Designing a minibinder against a bacterial YgjP-like metallopeptidase domain

Target sequence: MLNAVTKKSIAYWDDADDLRWAVRHWASKINVNLAEIHLRLMTQKWASISTRGRLTLNTELLEVPRHLGEYVIVHELVHLLVPNHGKVFKSFMSAYMPDWEVCDDALKDYVAIAR

Starting binder, 75 residues: DEEEDEEYYYDWDDDDENDKEDLKIFKKNIRRHGNYKDLLILYRGFSRLAKLGDEDDEEIMKLIEKIIEEFEKKQ

In silico complex, binder last:
């Protein structure tokens, strides 16, 4: 019973298109423009983003709970507003994803493949 | 022939804090796009996170307030 409830409360990604849709959804909510969305297997990070809006997401995110993947997306998109991790950055994170600190801690239980 | 742009990467442990730089970049962006909602988000968020008595935080708060005032004058 408890395991079934826990499994039911954790959503995962259906496929890569689901991930791409979430990126576009969050970019709209944050009101930022993306130039490109790339999905790649990455060995040491979950994502990267350029100042021109070239977002790359690790395909390993498809194996991570959906909400944690959304945290990665939001984190990268907020960098299009500000590049550093001070209180300005944290202010935007808290507004768009109030539980972002919990997500950041939980994501540490997952390791992007190190090679 | 560049495959990947490495200007940013997600990593919370890289604690690169520079609110003055971030505010400068944000101010430049807001002047071009006029996003008042983001100014209010920033005002509320920074005032919650600012440490009372910290001169650097107080300076940033005054800069945020000035940006808001300038934006409101243009309406």
């Amino acid at each position: 019973m408890l395991n079934a409830v826990t499994k039911k409360s954790i959503a995962y990604w259906d496929d890569a298109d689901d991930l791409r849709w979430a990126v576009r959804h969050w970019a709209s909510k944050i009101n930022v423009n993306l130039a490109e969305i790339h999905l790649r297997l990455m060995t040491q990070k979950w994502a990267s983003i350029s100042t021109r809006g070239r977002l790359t997401l690790n395909t390993e995110l498809l194996e991570v709970p959906r909400h944690l993947g959304e945290y990665v997306i939001v984190h990268e998109l907020v960098h299009l507003l500000v590049p550093n991790h001070g209180k300005v950055f944290k202010s935007f994170m808290s507004a768009y994803m109030p539980d972002w600190e919990v997500c950041d801690d939980a994501l540490k239980d997952y390791v992007a493949i190190a090679r | 022939d560049e495959e990947e742009d490495e200007e940013y990467y997600y990593d919370w442990d890289d604690d690169d804090e520079n609110d003055k730089e971030d505010l400068k970049i944000f101010k430049k962006n807001i002047r071009r796009h006029g996003n008042y909602k983001d100014l209010l988000i920033l005002y509320r968020g920074f005032s919650r996170l600012a440490k009372l008595g910290d001169e650097d935080d107080e300076e940033i708060m005054k800069l945020i307030e000035k940006i808001i005032e300038e934006f409101e004058k243009k309406q």

The site on the target ran from a strand (A47 to S50), past a helix bearing H75, E76 and H79, through a loop (V82 to G86) and onto a helix bearing K87, V88, F92 and Y96. The binder began with a short strand paired against the target's, an acidic loop and first helix beside the target's loop, and a second helix across V88 and F92. All structures and outcomes here came from computational prediction, and none from experiment. Substitutions always refer to the binder.

1. With Y10F in place, the binder was predicted to bind about as well as the starting design. In the loop after the binder's strand, Y10 had rested on target H75 and E76. F10 kept these, reached target W46, Y71, V72 and L107, and paired its backbone with A47. Removing the hydroxyl may have suited these largely nonpolar surroundings, but the wider contact brought no clear gain, and Y10 stayed.

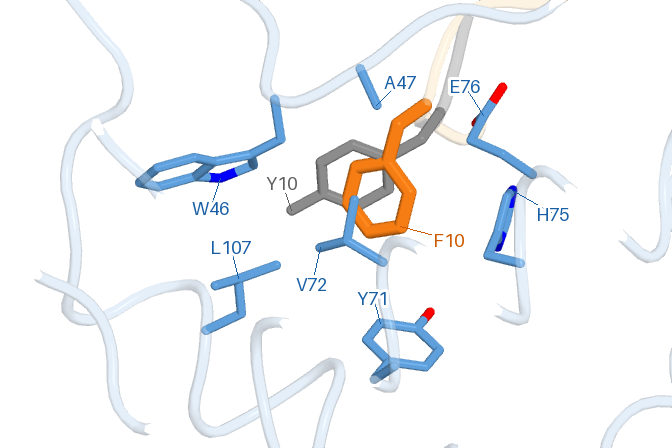
Y10F near target W46, A47, Y71, V72, H75, E76 and L107, with the old side chain gray, the new one orange and target residues blue. Dashes in these pictures mark polar contacts in a single prediction; some don't hold up in repeat predictions, and the text doesn't count them.

2. The verdict on E7Q/I25L/F46L was much poorer predicted binding. E7, in the binder's strand, had touched target S50; I25, in its first helix, had touched P83; and F46, in its second, had covered K87 and V88. The mutant could not be placed reliably on the target. Although each substitution was chemically mild, all fell at the interface, and their effects could not be separated.

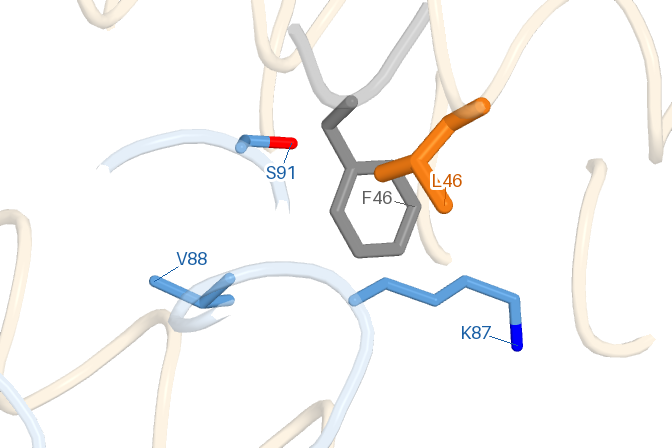
F46L with target K87, V88 and S91.

3. E2N/E17K/K37R had a neutral influence on predicted binding and was not kept. Binder loop residue E17 had formed a salt bridge with target K90 and touched H85 and G86. K17 held on to G86 but put a positive charge near K90. Binder positions 2 and 37 hardly met the target in either form. That the charge reversal was tolerated suggested the salt bridge contributed little.

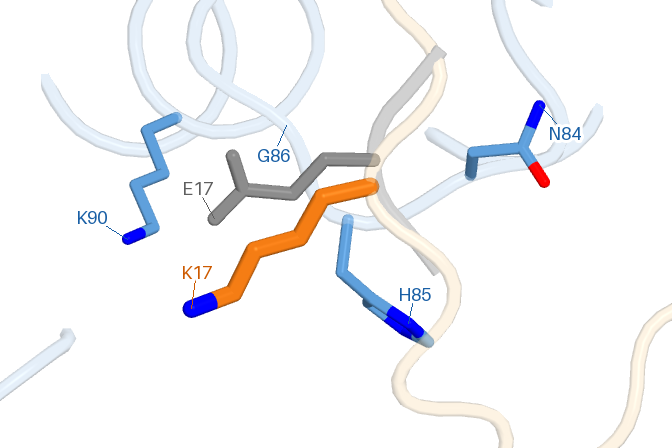
E17K with target N84, H85, G86 and K90.

4. Set against the starting design, Y10V/D11V/L42W was predicted to bind much worse. V10 still met target H75 and E76, and position 11 only grazed H85 before and after. In the binder's second helix, L42 had sat on target V88, whereas W42 lay on F92 and hydrogen-bonded to Y96. Binder D38 and I41 both lost F92. The large indole may have crowded its neighbors off that ring, though the valines could also have contributed.

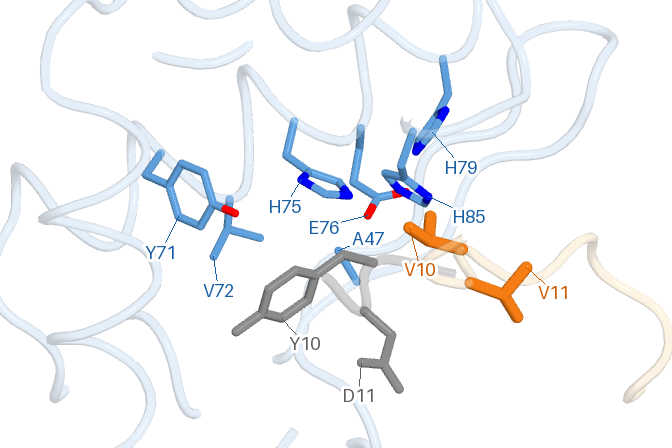
Y10V/D11V with target A47, Y71, V72, H75, E76, H79 and H85.

5. With D22A, the binder was expected to bind better, and this mutant became the best design so far. D22, in the first helix, had touched target V82 and V88 and hydrogen-bonded to N84; A22 touched only V88. A carboxylate is costly to strip of water beside valines, and alanine favors helices, so either effect could have outweighed the lost bonds. The binder's strand also settled differently: E7 hydrogen-bonded to target S50, and Y10 now lay along I49 to T51, near H79 and P83.

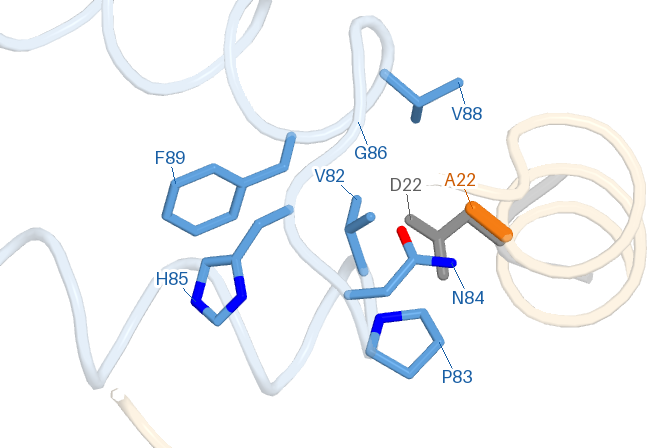
D22A with target V82 through G86, V88 and F89.

6. For D56I, the outcome was far weaker predicted binding. D56, in the binder's third helix, had made no lasting contact, and I56 only brushed target K87. Binder F46 lost its backbone hydrogen bond to target S91, and L49 lost K90. Removing a negative charge near the target's lysines may have hurt, but the direct contacts did not explain so large a drop.

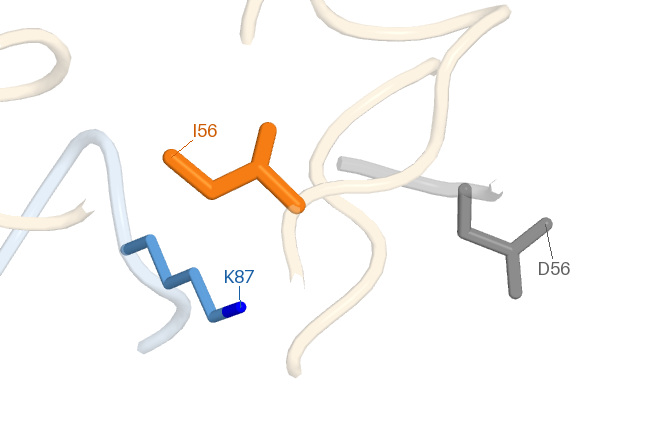
D56I near target K87, with the old binder laid onto the new pose.

7. Y10M/N18D/D56I strongly disfavored binding in the model. Y10 had paired its backbone with target I49 and lain against H79 and P83, while M10 touched only N84. Binder loop position 18 kept its backbone bond to N84, and I56 leaned on target K87. The binder's strand also lost its bonds to S50 and T51. Since D56I had been damaging alone, it was the likeliest cause, and little could be concluded about the others.

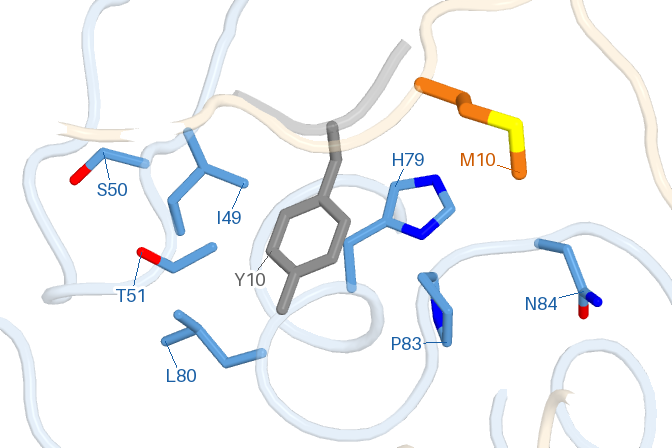
Y10M with target I49, S50, T51, H79, L80, P83 and N84.

8. Compared with the best design so far, A22E was predicted to bind much worse. Where alanine had simply touched target V88, glutamate also reached V82 and N84 and hydrogen-bonded to the backbone of G86 and V88. The binder shifted, and its E7 lost target S50 and R52. Both acidic residues at position 22 had now fared worse than alanine despite their hydrogen bonds, which suggested a spot suited to a small, uncharged side chain.

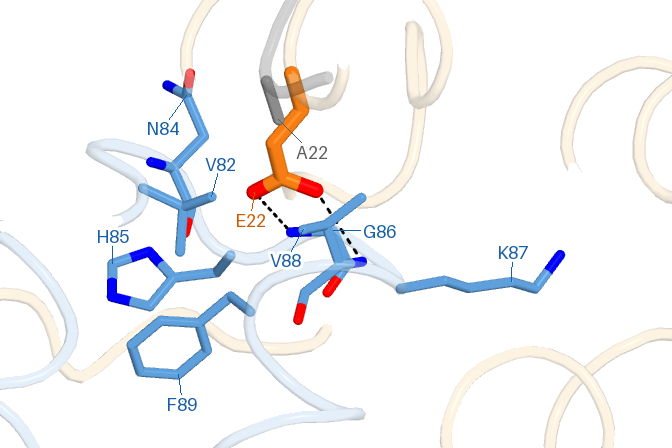
A22E with target V82 and N84 through F89.

9. Carrying Y10T, the binder was expected to bind about the same, so the substitution was not adopted. T10 had no stable contact, giving up the tyrosine's hold on target I49, H79 and P83. However, binder Y8 moved onto I49 and S50, and Y9 took over the backbone pairing with I49. The strand apparently could slide, letting neighbors stand in for the lost ring.

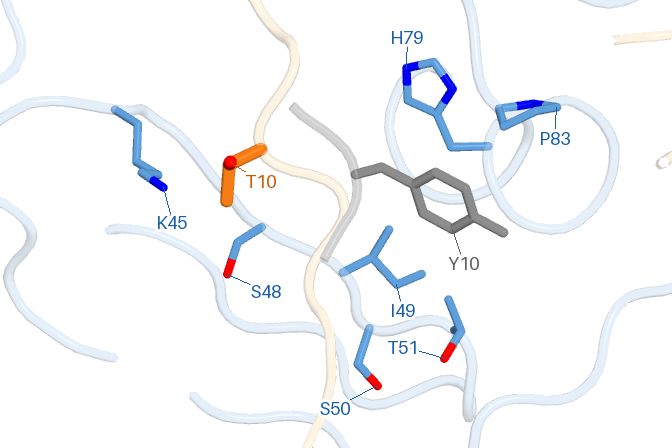
Y10T with target K45, S48 through T51, H79 and P83.

10. The result for Y10M/H33M/D38F was much poorer predicted binding. Y10 had lain along the target's strand, H33 in the binder's first helix had made no regular contact, and D38 in the second had touched target F92. The model found no dependable arrangement for the mutant complex, leaving no new contacts to interpret and no way to single out a substitution.

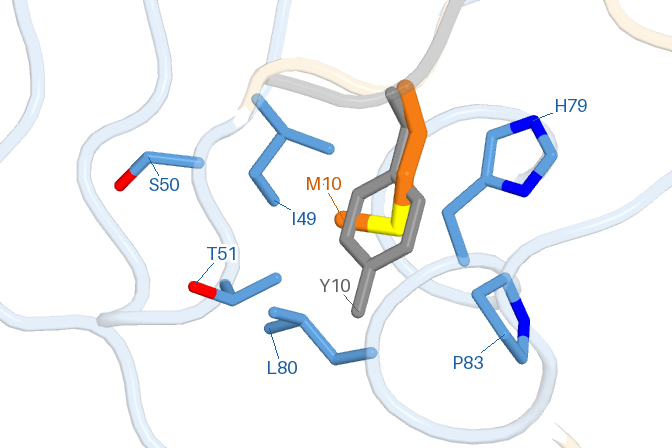
Y10M with target I49, S50, T51, H79, L80 and P83.

11. Y10M/I25V/N29R favored predicted binding and gave the new best design so far. M10 only skimmed target H79 and P83, and V25 kept the isoleucine's contact with P83. In the binder's first helix, N29 had hydrogen-bonded to the backbone of target L80 and L81. R29 kept the L80 bond and also lay against both leucines, while binder E6 replaced E7 at target S50. Arginine offers a long nonpolar stem as well as a polar tip, a plausible advantage here, although it was never tested alone.

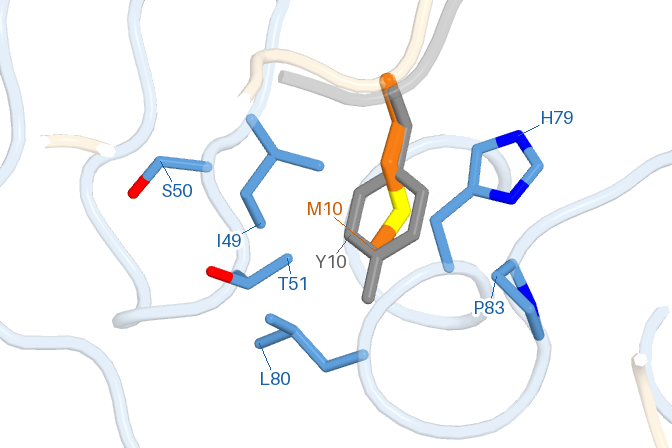
Y10M with target I49, S50, T51, H79, L80 and P83.

12. Relative to that design, E4R/R29Q/D57Y was predicted to bind far worse. E4, near the binder's N-terminus, had been free of the target. R29 had rested on target L80 and L81, and D57, in the third helix, had formed a salt bridge with target K87. No trustworthy binding mode emerged. Shortening residue 29 or removing the lysine's partner could each have mattered, as could the shift toward positive charge.

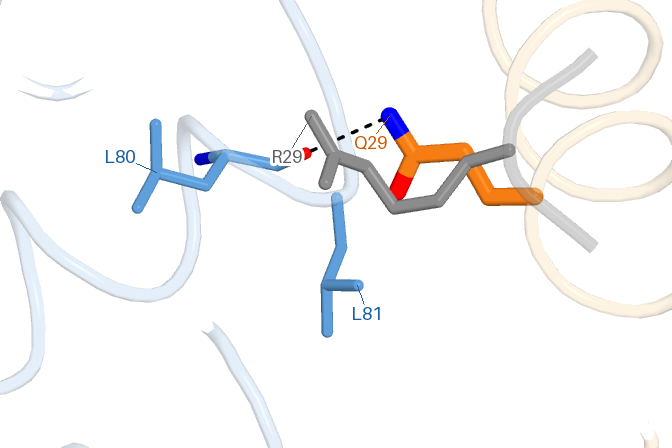
R29Q with target L80 and L81.

13. With E7D/D14N/E17N, predicted binding stayed about level, and the mutant was set aside. Binder position 7 remained marginal, grazing target S48 and I49 instead of T51. In the binder's loop, N14 lost the backbone bond that D14 had made to target H85, and N17 kept G86 but lacked the salt bridge to K90. As in mutant 3, that charge pair appeared dispensable.

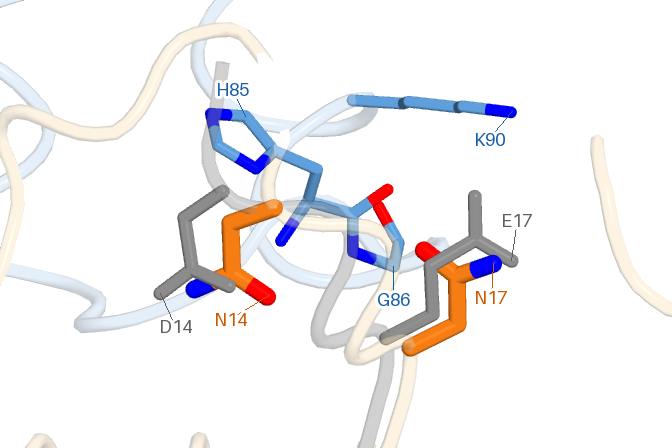
D14N/E17N with target H85, G86 and K90.

14. The verdict on L49F was poorer predicted binding. L49, in the binder's second helix, had lain against target K87 and K90. F49 kept both and added S91, but far away, binder E6 lost its hydrogen bond to target S50 and its contact with R54. A rigid ring may have fitted the lysine stems less well than leucine did, nudging the binder at the expense of its other end.

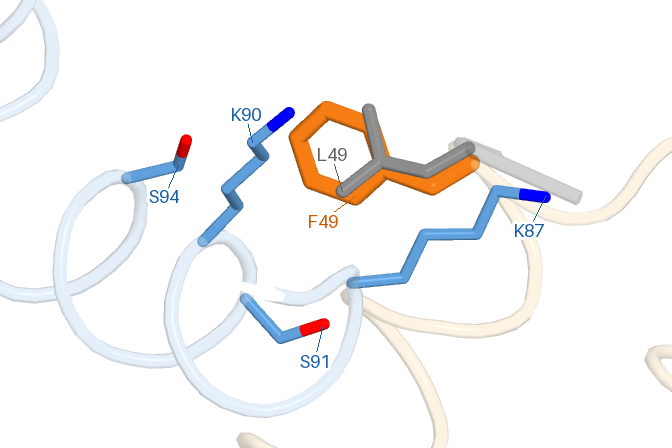
L49F with target K87, K90, S91 and S94.

15. F46A strongly disfavored predicted binding. The ring of F46 had covered target V88 and the stem of K87, and its backbone had hydrogen-bonded to S91. A46 hardly reached S91, and neighboring binder L49 slipped off K87 toward target S94. This lone substitution suggested that nonpolar bulk at position 46 anchored the second helix. It also made F46L a reasonable suspect in mutant 2.

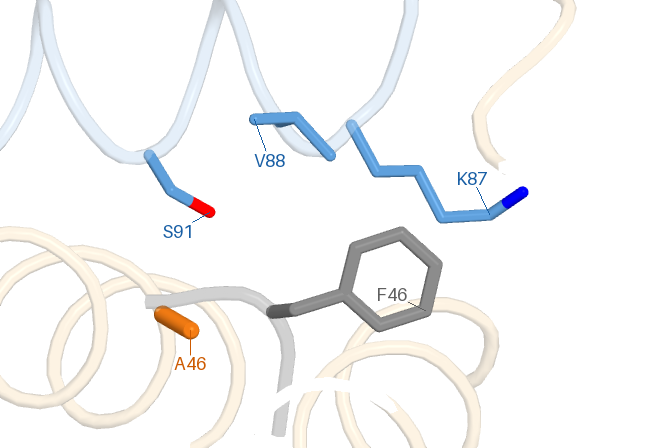
F46A with target K87, V88 and S91.

16. Against the best design so far, W12N/D15L/D38F was predicted to bind better, and it was kept. In the binder's loop, N12 gave up the tryptophan's contacts with target Y71, V72 and H75, while L15 met N84 and H85, where D15 had made no lasting contact. D38 had touched only target F92, but F38 also reached I30, N31 and L81. The binder shifted, and its M10 occupied the surface W12 had left. Phenylalanine suited the nonpolar patch around L81 and F92 chemically, but D38F had also been in mutant 10, so the gain could be credited only to the combination.

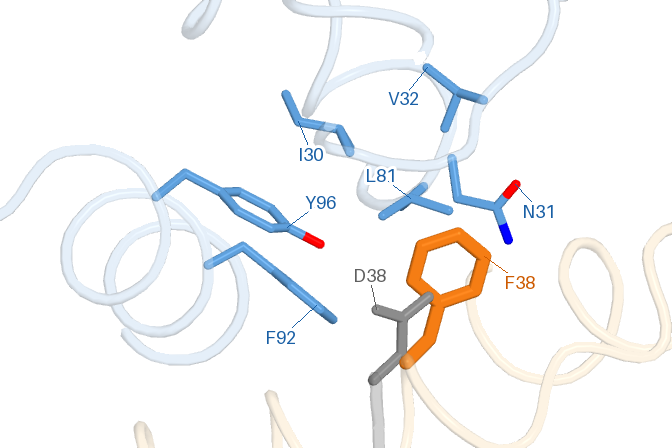
D38F with target I30, N31, V32, L81, F92 and Y96.

Mutant 16 was the best design overall. It carried Y10M/W12N/D15L/A22/I25V/N29R/D38F, with A22 inherited from D22A, had a confidently modelled interface, and was predicted to bind far better than the starting design.

Final sequence: DEEEDEEYYMDNDDLDENDKEALKVFKKRIRRHGNYKFLLILYRGFSRLAKLGDEDDEEIMKLIEKIIEEFEKKQ

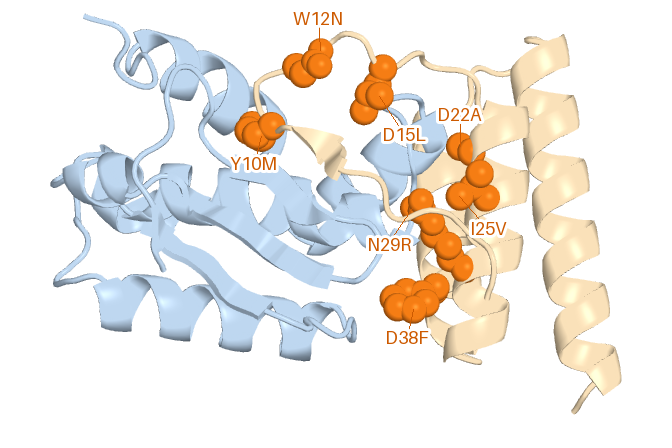
The final complex, with the target pale blue, the binder pale orange and the side chains that differ from the start as orange spheres.

For this target, the predictions favored a nonpolar face laid across V88, F92 and L81. The best-supported requirements were a large hydrophobic side chain at binder position 46, a small uncharged one at 22, and leucine rather than phenylalanine at 49. Binder F26, F38, I41 and L42 completed that face, and R29 lay on target L80 and L81, though none was tested singly. Around it, the binder's strand paired with target I49, D19 bonded to the backbone of target K87 and V88, and D57 paired with K87. Binder positions 10 and 17 tolerated varied side chains.

The predictions argued against an acid at binder position 22, trimming F46 to alanine, replacing D56 with isoleucine and, less certainly, tryptophan at 42. Extra contacts alone were a poor guide: the model appeared to favor side chains that fitted their own patch without disturbing the rest of the interface.